Side-chain changes in a minibinder against a MobA-like protein

The target is a bacterial MobA-like NTP transferase domain-containing protein.

Target sequence: MSLQSHIAAVILAAGESSRLGKPKQLIQFRGKTLVRRVVDAASEAGCRPILVVLGTERTSHLYSDGLPRVKGRHHEIELITSELKKTGATIVANSNWQCGIGTSIRTGVQHLLDTAPGVEATVLLACDQPFVDRAVLDGLMTLYHETLKPIVAASYAGTLGVPALFDRSLLPELLRLDDSAGAKSTILSNRDQVAEFPFPEGKVDIDTAEDWQRFCCSKE

Starting minibinder sequence: DPDYREFLEFMVEKYGRANSERNRELLARLRRAAEADPAVRAEWIRRFRADPGGASRDIMRRLLAQ

Modelled complex:
Amino acid sequence: MSLQSHIAAVILAAGESSRLGKPKQLIQFRGKTLVRRVVDAASEAGCRPILVVLGTERTSHLYSDGLPRVKGRHHEIELITSELKKTGATIVANSNWQCGIGTSIRTGVQHLLDTAPGVEATVLLACDQPFVDRAVLDGLMTLYHETLKPIVAASYAGTLGVPALFDRSLLPELLRLDDSAGAKSTILSNRDQVAEFPFPEGKVDIDTAEDWQRFCCSKE
Amino acid sequence: DPDYREFLEFMVEKYGRANSERNRELLARLRRAAEADPAVRAEWIRRFRADPGGASRDIMRRLLAQ
Repeated sequence: MSLQSHIAAVILAAGESSRLGKPKQLIQFRGKTLVRRVVDAASEAGCRPILVVLGTERTSHLYSDGLPRVKGRHHEIELITSELKKTGATIVANSNWQCGIGTSIRTGVQHLLDTAPGVEATVLLACDQPFVDRAVLDGLMTLYHETLKPIVAASYAGTLGVPALFDRSLLPELLRLDDSAGAKSTILSNRDQVAEFPFPEGKVDIDTAEDWQRFCCSKE
Repeated sequence: DPDYREFLEFMVEKYGRANSERNRELLARLRRAAEADPAVRAEWIRRFRADPGGASRDIMRRLLAQ
């Protein structure tokens, strides 16, 4: 008999093309794309389901000449979807992503509640933190169970943020985030219910050509 | 009782991992309560089957509040 208690992963990957001139999600670090690395980390940590929130364009009625309105964005989504095809991750589309990160969080959490309402908790993850791995996610889950606190948040660079775990009791609050608000807003509003997970490498994200040179091309 | 054993194994695996003496004490209290009162044990198993993650955590949090 398989007894199952699921912690989901919602990966926030709706951001626009990086300053590097290509989809940030597909930038490689240590032989894998950023999006694949975070999906693999979640899978290895036993997260289920794994949702990847991607930004999509809205249908435009401004173009009557038949030109593709989302050509560049649609192509990026096809590439990311293909990258994830061999995984168990589910792609969740957010057409409002440009209004702010809160729209992506709400979209992912709503999809989670619609399709897996019995989930115990979810981890919220960015795809641009290259040092998030299975051990980090295992640490969040361990702290979640050990402290019995409803939020576990990564601590780095003098702040709290993602990767962060939210008990399902907090999912309604995440659904009420303002468009521009992120996970940090919910973490700080519930500070007395947060277990802090030290993760100094969490301050590293891959955003610029210099970041890529420093972290992706170096021998580590 | 195999249902009770399965429930206990799940609880120990999830909450009894190293570095949490408090949770191990809560698990000892859980065991005593379940063995002392078959109705409590049966209710916990029913809840556990329906919602393993939510019920298990709620049971632990309620024991902590005592």

All structures and effects on binding described here are computed, not measured.

Round 1. R49Y, in helix 3 of the binder, is predicted to be advantageous. The arginine rests against target L3, and so does the tyrosine that replaces it. An aromatic ring may offer this leucine a better nonpolar surface than a flexible, charged side chain does. The variant becomes the template, the best design so far, on which further changes are made and judged.

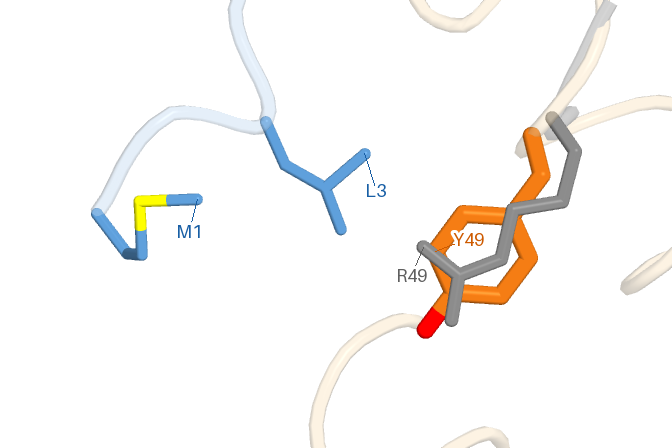
R49Y beside target M1 and L3, with the old side chain in gray, the new one in orange and target residues in blue. The close-ups each come from a single predicted structure, whose polar contacts are dashed; the description keeps to bonds found in a majority of the models.

Round 2. For G54T, in helix 4, the predicted effect is negative. Glycine and threonine both merely graze target R168, and although binder R57 gains a hydrogen bond to target Y144, this does not offset the cost. The contacts leave the result unexplained, though the site may have little room for a side chain. The template keeps G54.

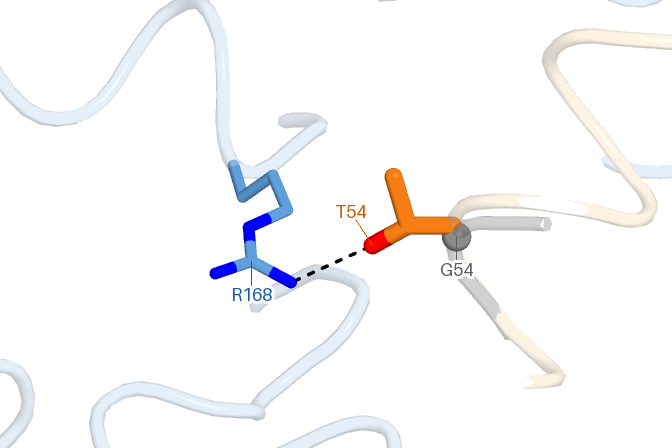
G54T shown with target R168.

Round 3. F10L+F48Y, in helices 1 and 3, is predicted to be tolerated, with no clear gain. Binder L10 settles against target L3, which F10 only brushes, while Y48 gives up the faint contact of F48 with that leucine. Binder E6 and Y49 also lose touch with it, and binder K14 loses its hydrogen bond to target S5. The gain and the losses may cancel, and neither change is kept.

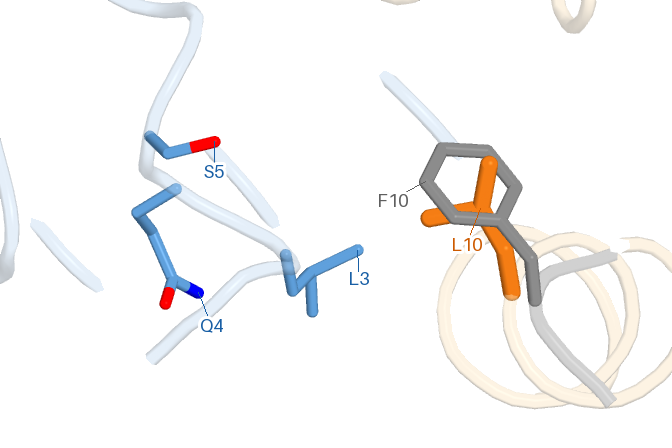
F10L with target L3, Q4 and S5.

Round 4. With K14V, in helix 1, the design is expected to be a weaker binder. The lysine donates a hydrogen bond to target S5, forms a salt bridge with target E120 and lies against target H145. Valine, short and uncharged, retains only the histidine contact. New packing of binder F10 against target L3 and Q4 apparently cannot replace the polar interactions, so K14 stays.

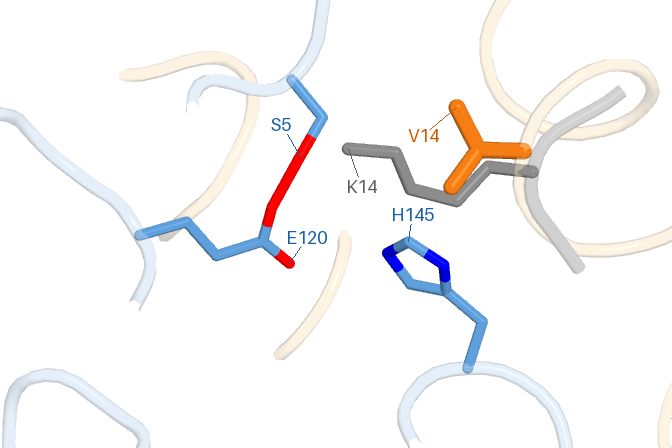
K14V among target S5, E120 and H145.

Round 5. R22H, in helix 2, is predicted to be damaging. The arginine forms hydrogen bonds to the backbone of target E146 and T147, whereas histidine makes no lasting contact with the target. The shorter, stiffer side chain probably cannot bring a donor to that backbone. The template is unchanged.

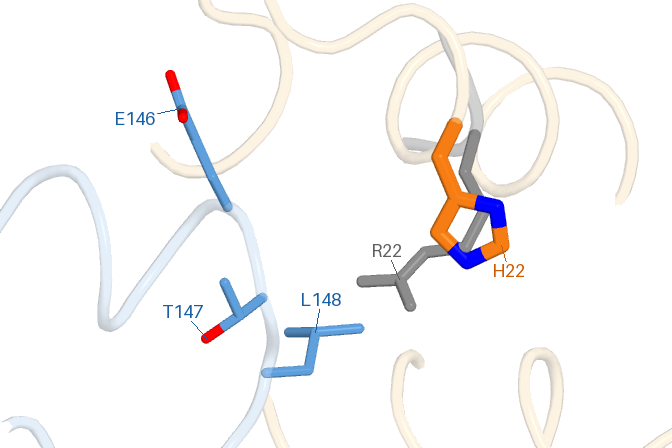
R22H alongside target E146, T147 and L148.

Round 6. The predicted effect of R57I, in helix 4, is positive. Isoleucine preserves the packing against target Y144 and L148, but gives up the arginine's hydrogen bonds to the backbone of target L148 and K149 and its salt bridge with target D167. Binder R61 now pairs with that aspartate and leans on target L148, while binder E6 loses contact with target L3. A nonpolar side chain seems to suit this patch, with a neighbor one helical turn away supplying the charge. I57 joins Y49 in the template.

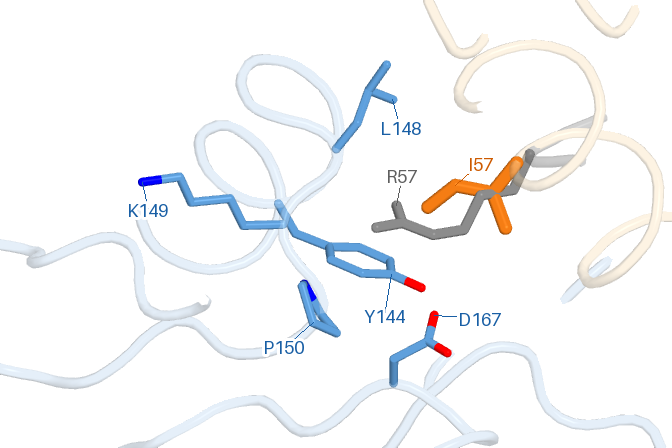
R57I with target Y144, L148, K149, P150 and D167.

Round 7. F10L+R22Q is expected to give a much weaker binder. In the template, F10 lightly brushes target L3 and S5, and R22 donates a hydrogen bond to the backbone of target E146. The variant cannot be placed reliably on the target, so its contacts are unknown, and this round does not separate the two changes. The pair is discarded.

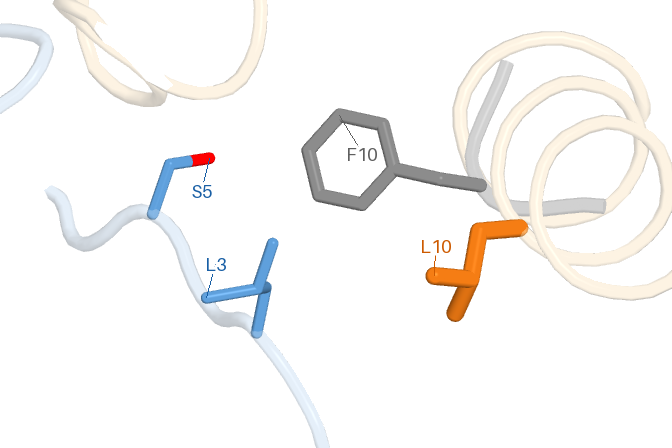
F10L near target L3 and S5, with the variant superimposed on the template's pose.

Round 8. N23G, in helix 2, is predicted to be highly damaging. The asparagine's hydrogen bond to the backbone of target H145 disappears, and glycine only skims target E146. Elsewhere, binder R17 gains a salt bridge with target D138, and target E146 gains a hydrogen bond from binder S20 and packing from binder R22. On this template, the lost bond or glycine's low helix propensity may outweigh those additions. The change is not adopted in this round.

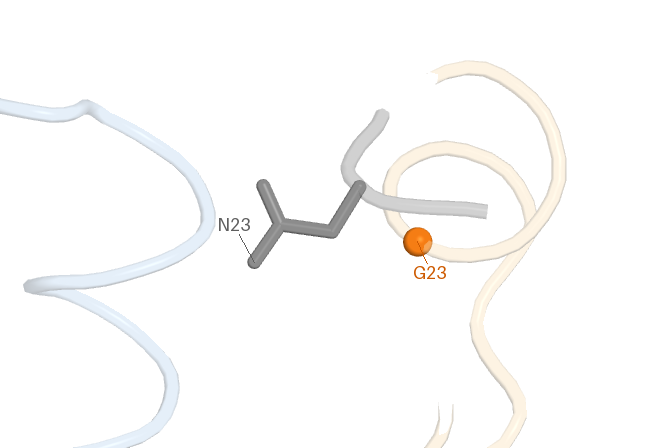
N23G, with the old binder superimposed on the new pose.

Round 9. R22Q alone is predicted to be tolerated, leaving the design about level with the template. Glutamine maintains the hydrogen bond to the backbone of target E146, while binder E6 gains packing with target L3 and binder A18 with target E146. Taken with round 5, this suggests that position 22 needs a flexible donor more than a charge. It also points to F10L, alone or in combination, as the liability in round 7. The template retains R22.

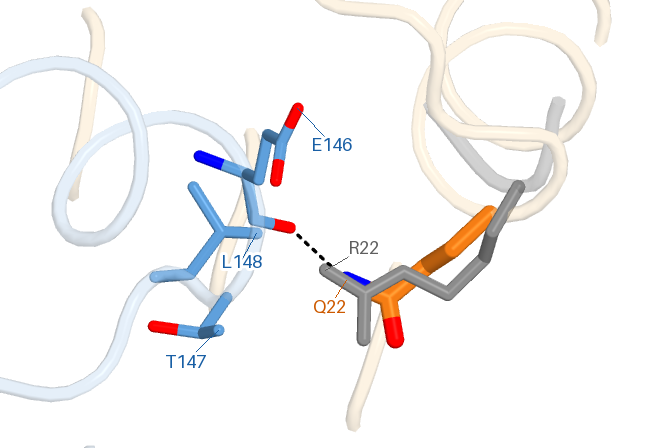
R22Q next to target E146, T147 and L148.

Round 10. For F48A, in helix 3, the predicted effect is strongly negative. The phenylalanine sits against target L3, and the alanine variant has no dependable placement on the target. Removing the ring may cost nonpolar contact or disturb the binder's own packing in this sequence context. The template stays as it is.

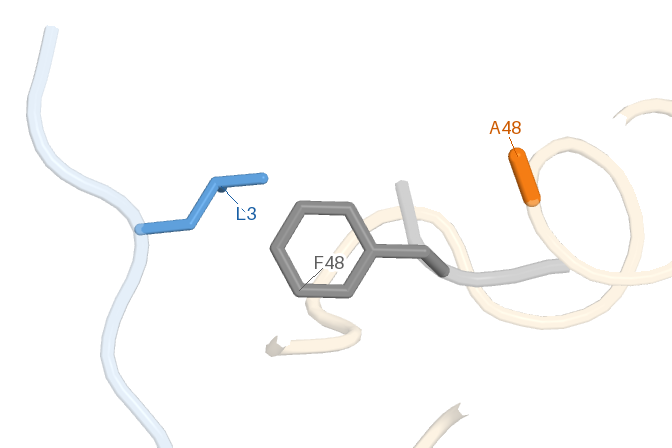
F48A and target L3, with the variant overlaid on the template's pose.

Round 11. The K14I variant is expected to be a far weaker binder. Its bound arrangement is uncertain, but isoleucine cannot reproduce the lysine's hydrogen bond to target S5 or its salt bridge with target E120. Together with the valine in round 4, this suggests that nonpolar bulk beside target H145 is not enough. K14 is retained.

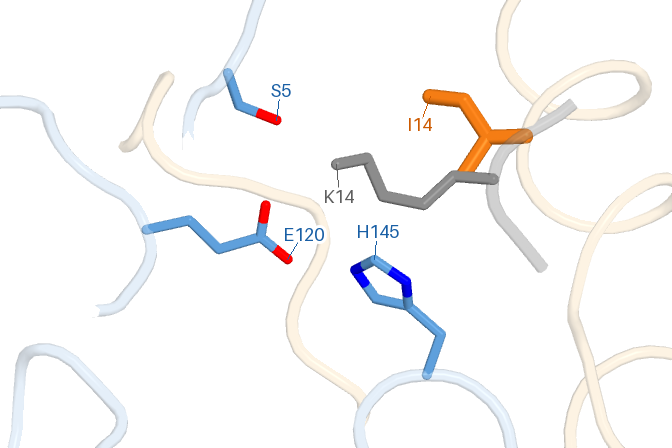
K14I with target S5, E120 and H145, the variant placed in the template's pose.

Round 12. G54D is predicted to be severely damaging. The glycine lies at the edge of contact with target R168, so an aspartate could in principle form a salt bridge, yet no trustworthy complex emerges. Since threonine also fares worse here, glycine's small size or backbone freedom probably matters near the start of helix 4. G54 remains.

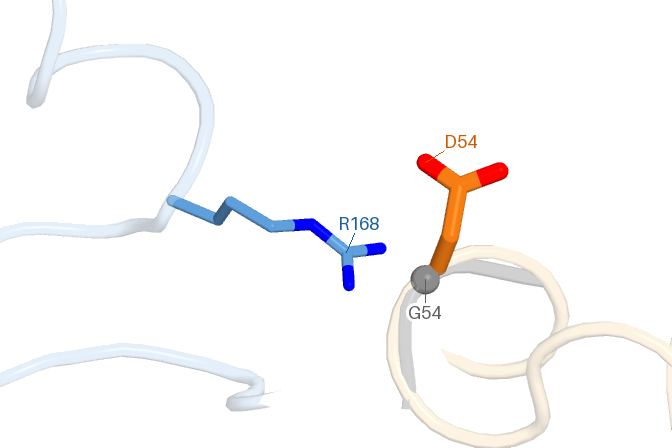
G54D by target R168, with the variant superimposed on the template's pose.

Round 13. L26Y+F48M, in helices 2 and 3, has a strongly negative predicted effect. In the template, L26 just reaches target L148 and F48 rests on target L3, but the variant's contacts cannot be assigned with confidence. Tyrosine might crowd its surroundings, or methionine might substitute poorly for the ring. Neither change is isolated, and both are dropped.

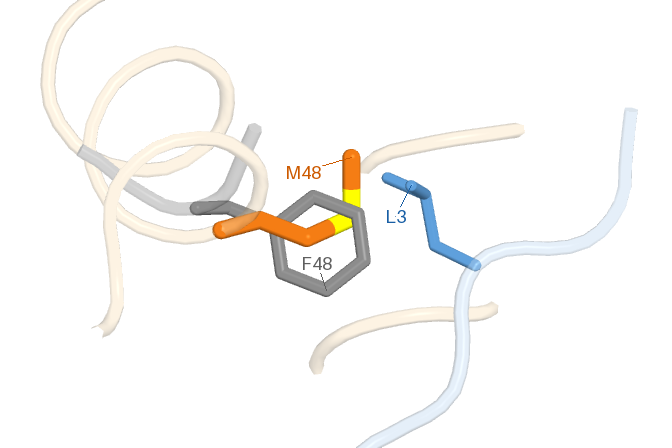
F48M near target L3, with the variant overlaid on the template's pose.

Round 14. With N23G+F48A, the design is expected to be a much stronger binder. G23 again lacks the hydrogen bond to the backbone of target H145 and only grazes target E146, but the backbone of binder K14 now bonds to that histidine. A48 still meets target L3, binder E6 regains its contact there, and binder F10 closes against target S5. Each change alone is predicted to be highly damaging, so the benefit belongs to the pair. Perhaps trimming both side chains lets the binder settle in a way that trimming either one does not. Both enter the template.

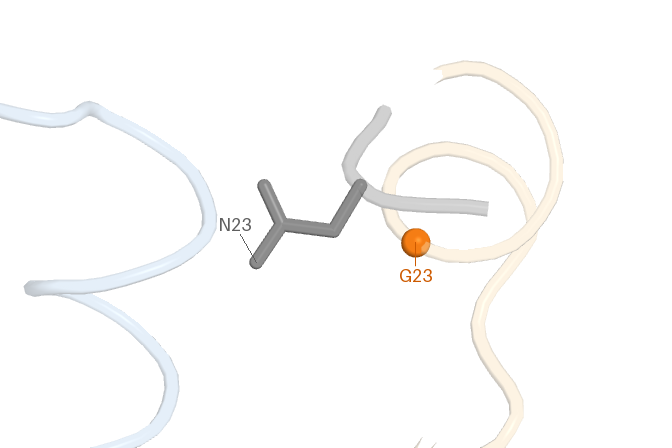
N23G, with the old binder overlaid on the pose of the double variant.

Round 15. R17K, in helix 1, is predicted to be very damaging. The template's arginine forms a salt bridge with target D138, whereas lysine finds no stable partner. The binder shifts, losing the bond from its K14 backbone to target H145 and both the hydrogen bond of its S20 and the packing of its R22 at target E146. Charge alone seems insufficient, and arginine's longer reach and broad guanidinium group may help fix the orientation. R17 stays.

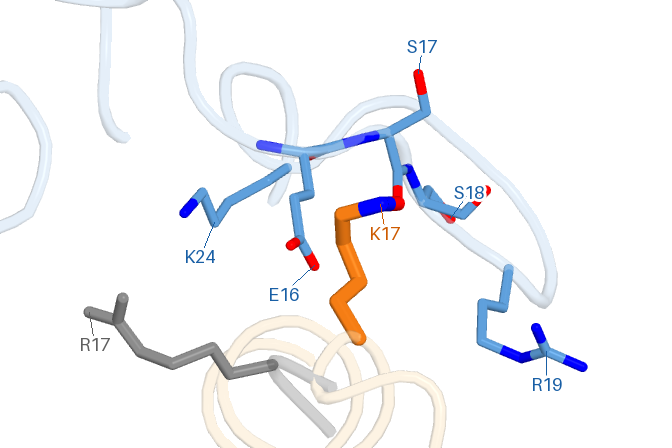
R17K with target E16, S17, S18, R19 and K24, the old binder superimposed on the new pose.

Round 16. The predicted effect of A48N+Y49D is strongly negative. Both template residues lie against target L3, and the variant yields no credible bound arrangement. An amide and a carboxylate are plausibly poor partners for a leucine, although their separate costs are unknown. Neither is carried forward.

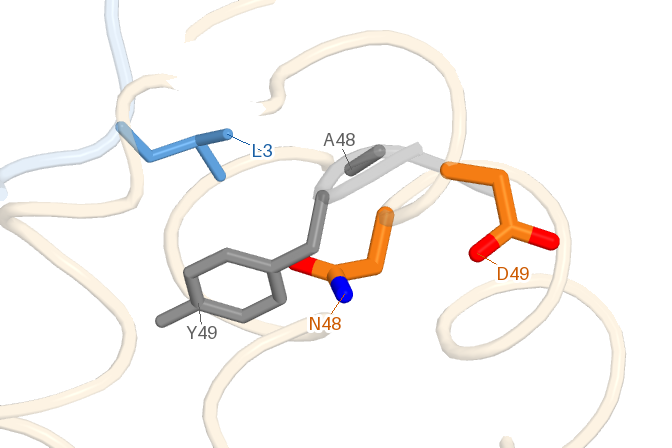
A48N+Y49D beside target L3, with the variant placed in the template's pose.

Round 17. Y49W+G53N, in helices 3 and 4, is expected to produce a much weaker binder. In the template, Y49 contacts target L3, while G53 sits just within reach of target S5, G118, V119, E120 and R168. The variant's position on the target is unresolved. Asparagine may not fit this enclosed spot, or tryptophan may be too bulky, and the pair is rejected.

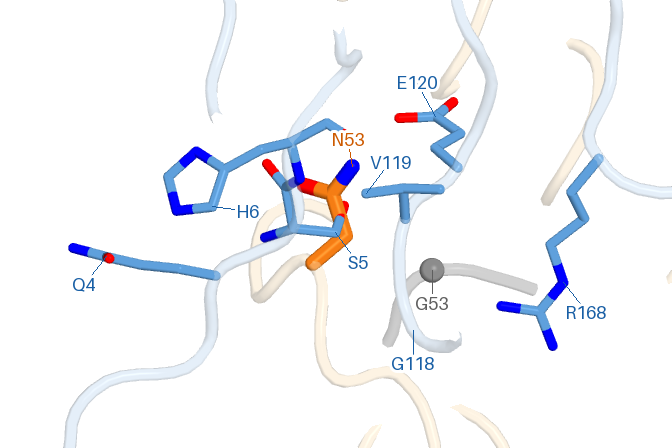
G53N amid target Q4, S5, H6, G118, V119, E120 and R168, with the variant overlaid on the template's pose.

The best design is the template from round 14, which carries N23G+F48A+R49Y+R57I. Its interface is modelled with confidence, and it is expected to be a much stronger binder than the starting design.

Final sequence: DPDYREFLEFMVEKYGRANSERGRELLARLRRAAEADPAVRAEWIRRAYADPGGASIDIMRRLLAQ

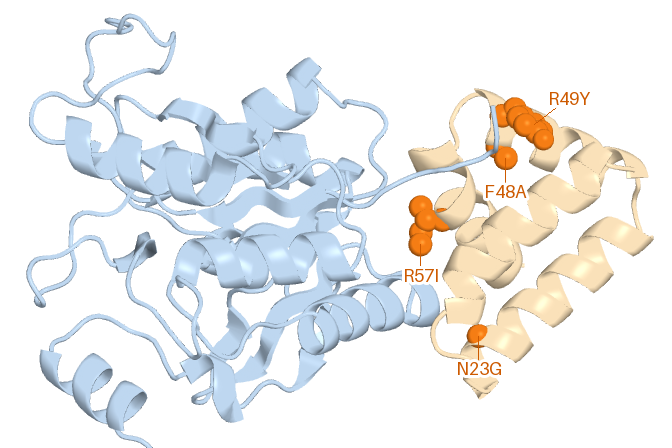
The final complex, with the target in pale blue, the binder in pale orange and side chains that differ from the start as orange spheres.

The predictions favor a binder that covers two nonpolar sites on this target. Target L3 is surrounded by binder E6, F10, A48, Y49 and P52, with tyrosine preferred to arginine at position 49. Target L148 is covered by binder Y15, I57, M60, R61 and L64. At binder position 57, which also meets target Y144, isoleucine is preferred to arginine.

Around these sites, the predictions favor long polar side chains. On the binder, that means lysine at 14 for target S5 and E120, arginine at 17 for target D138, and arginine or glutamine at 22 for the backbone of target E146. The model also pairs binder D51 with target R168 and binder R61 with target D167, though neither position is varied.

The predictions argue against branched nonpolar residues at binder position 14, lysine at 17, histidine at 22, and threonine or aspartate in place of G54. They also disfavor A48N+Y49D, Y49W+G53N, L26Y+F48M and F10L+R22Q as pairs. Glycine at 23 and alanine at 48 are favored only together, so a binder for this target is predicted to do best with both and poorly with just one.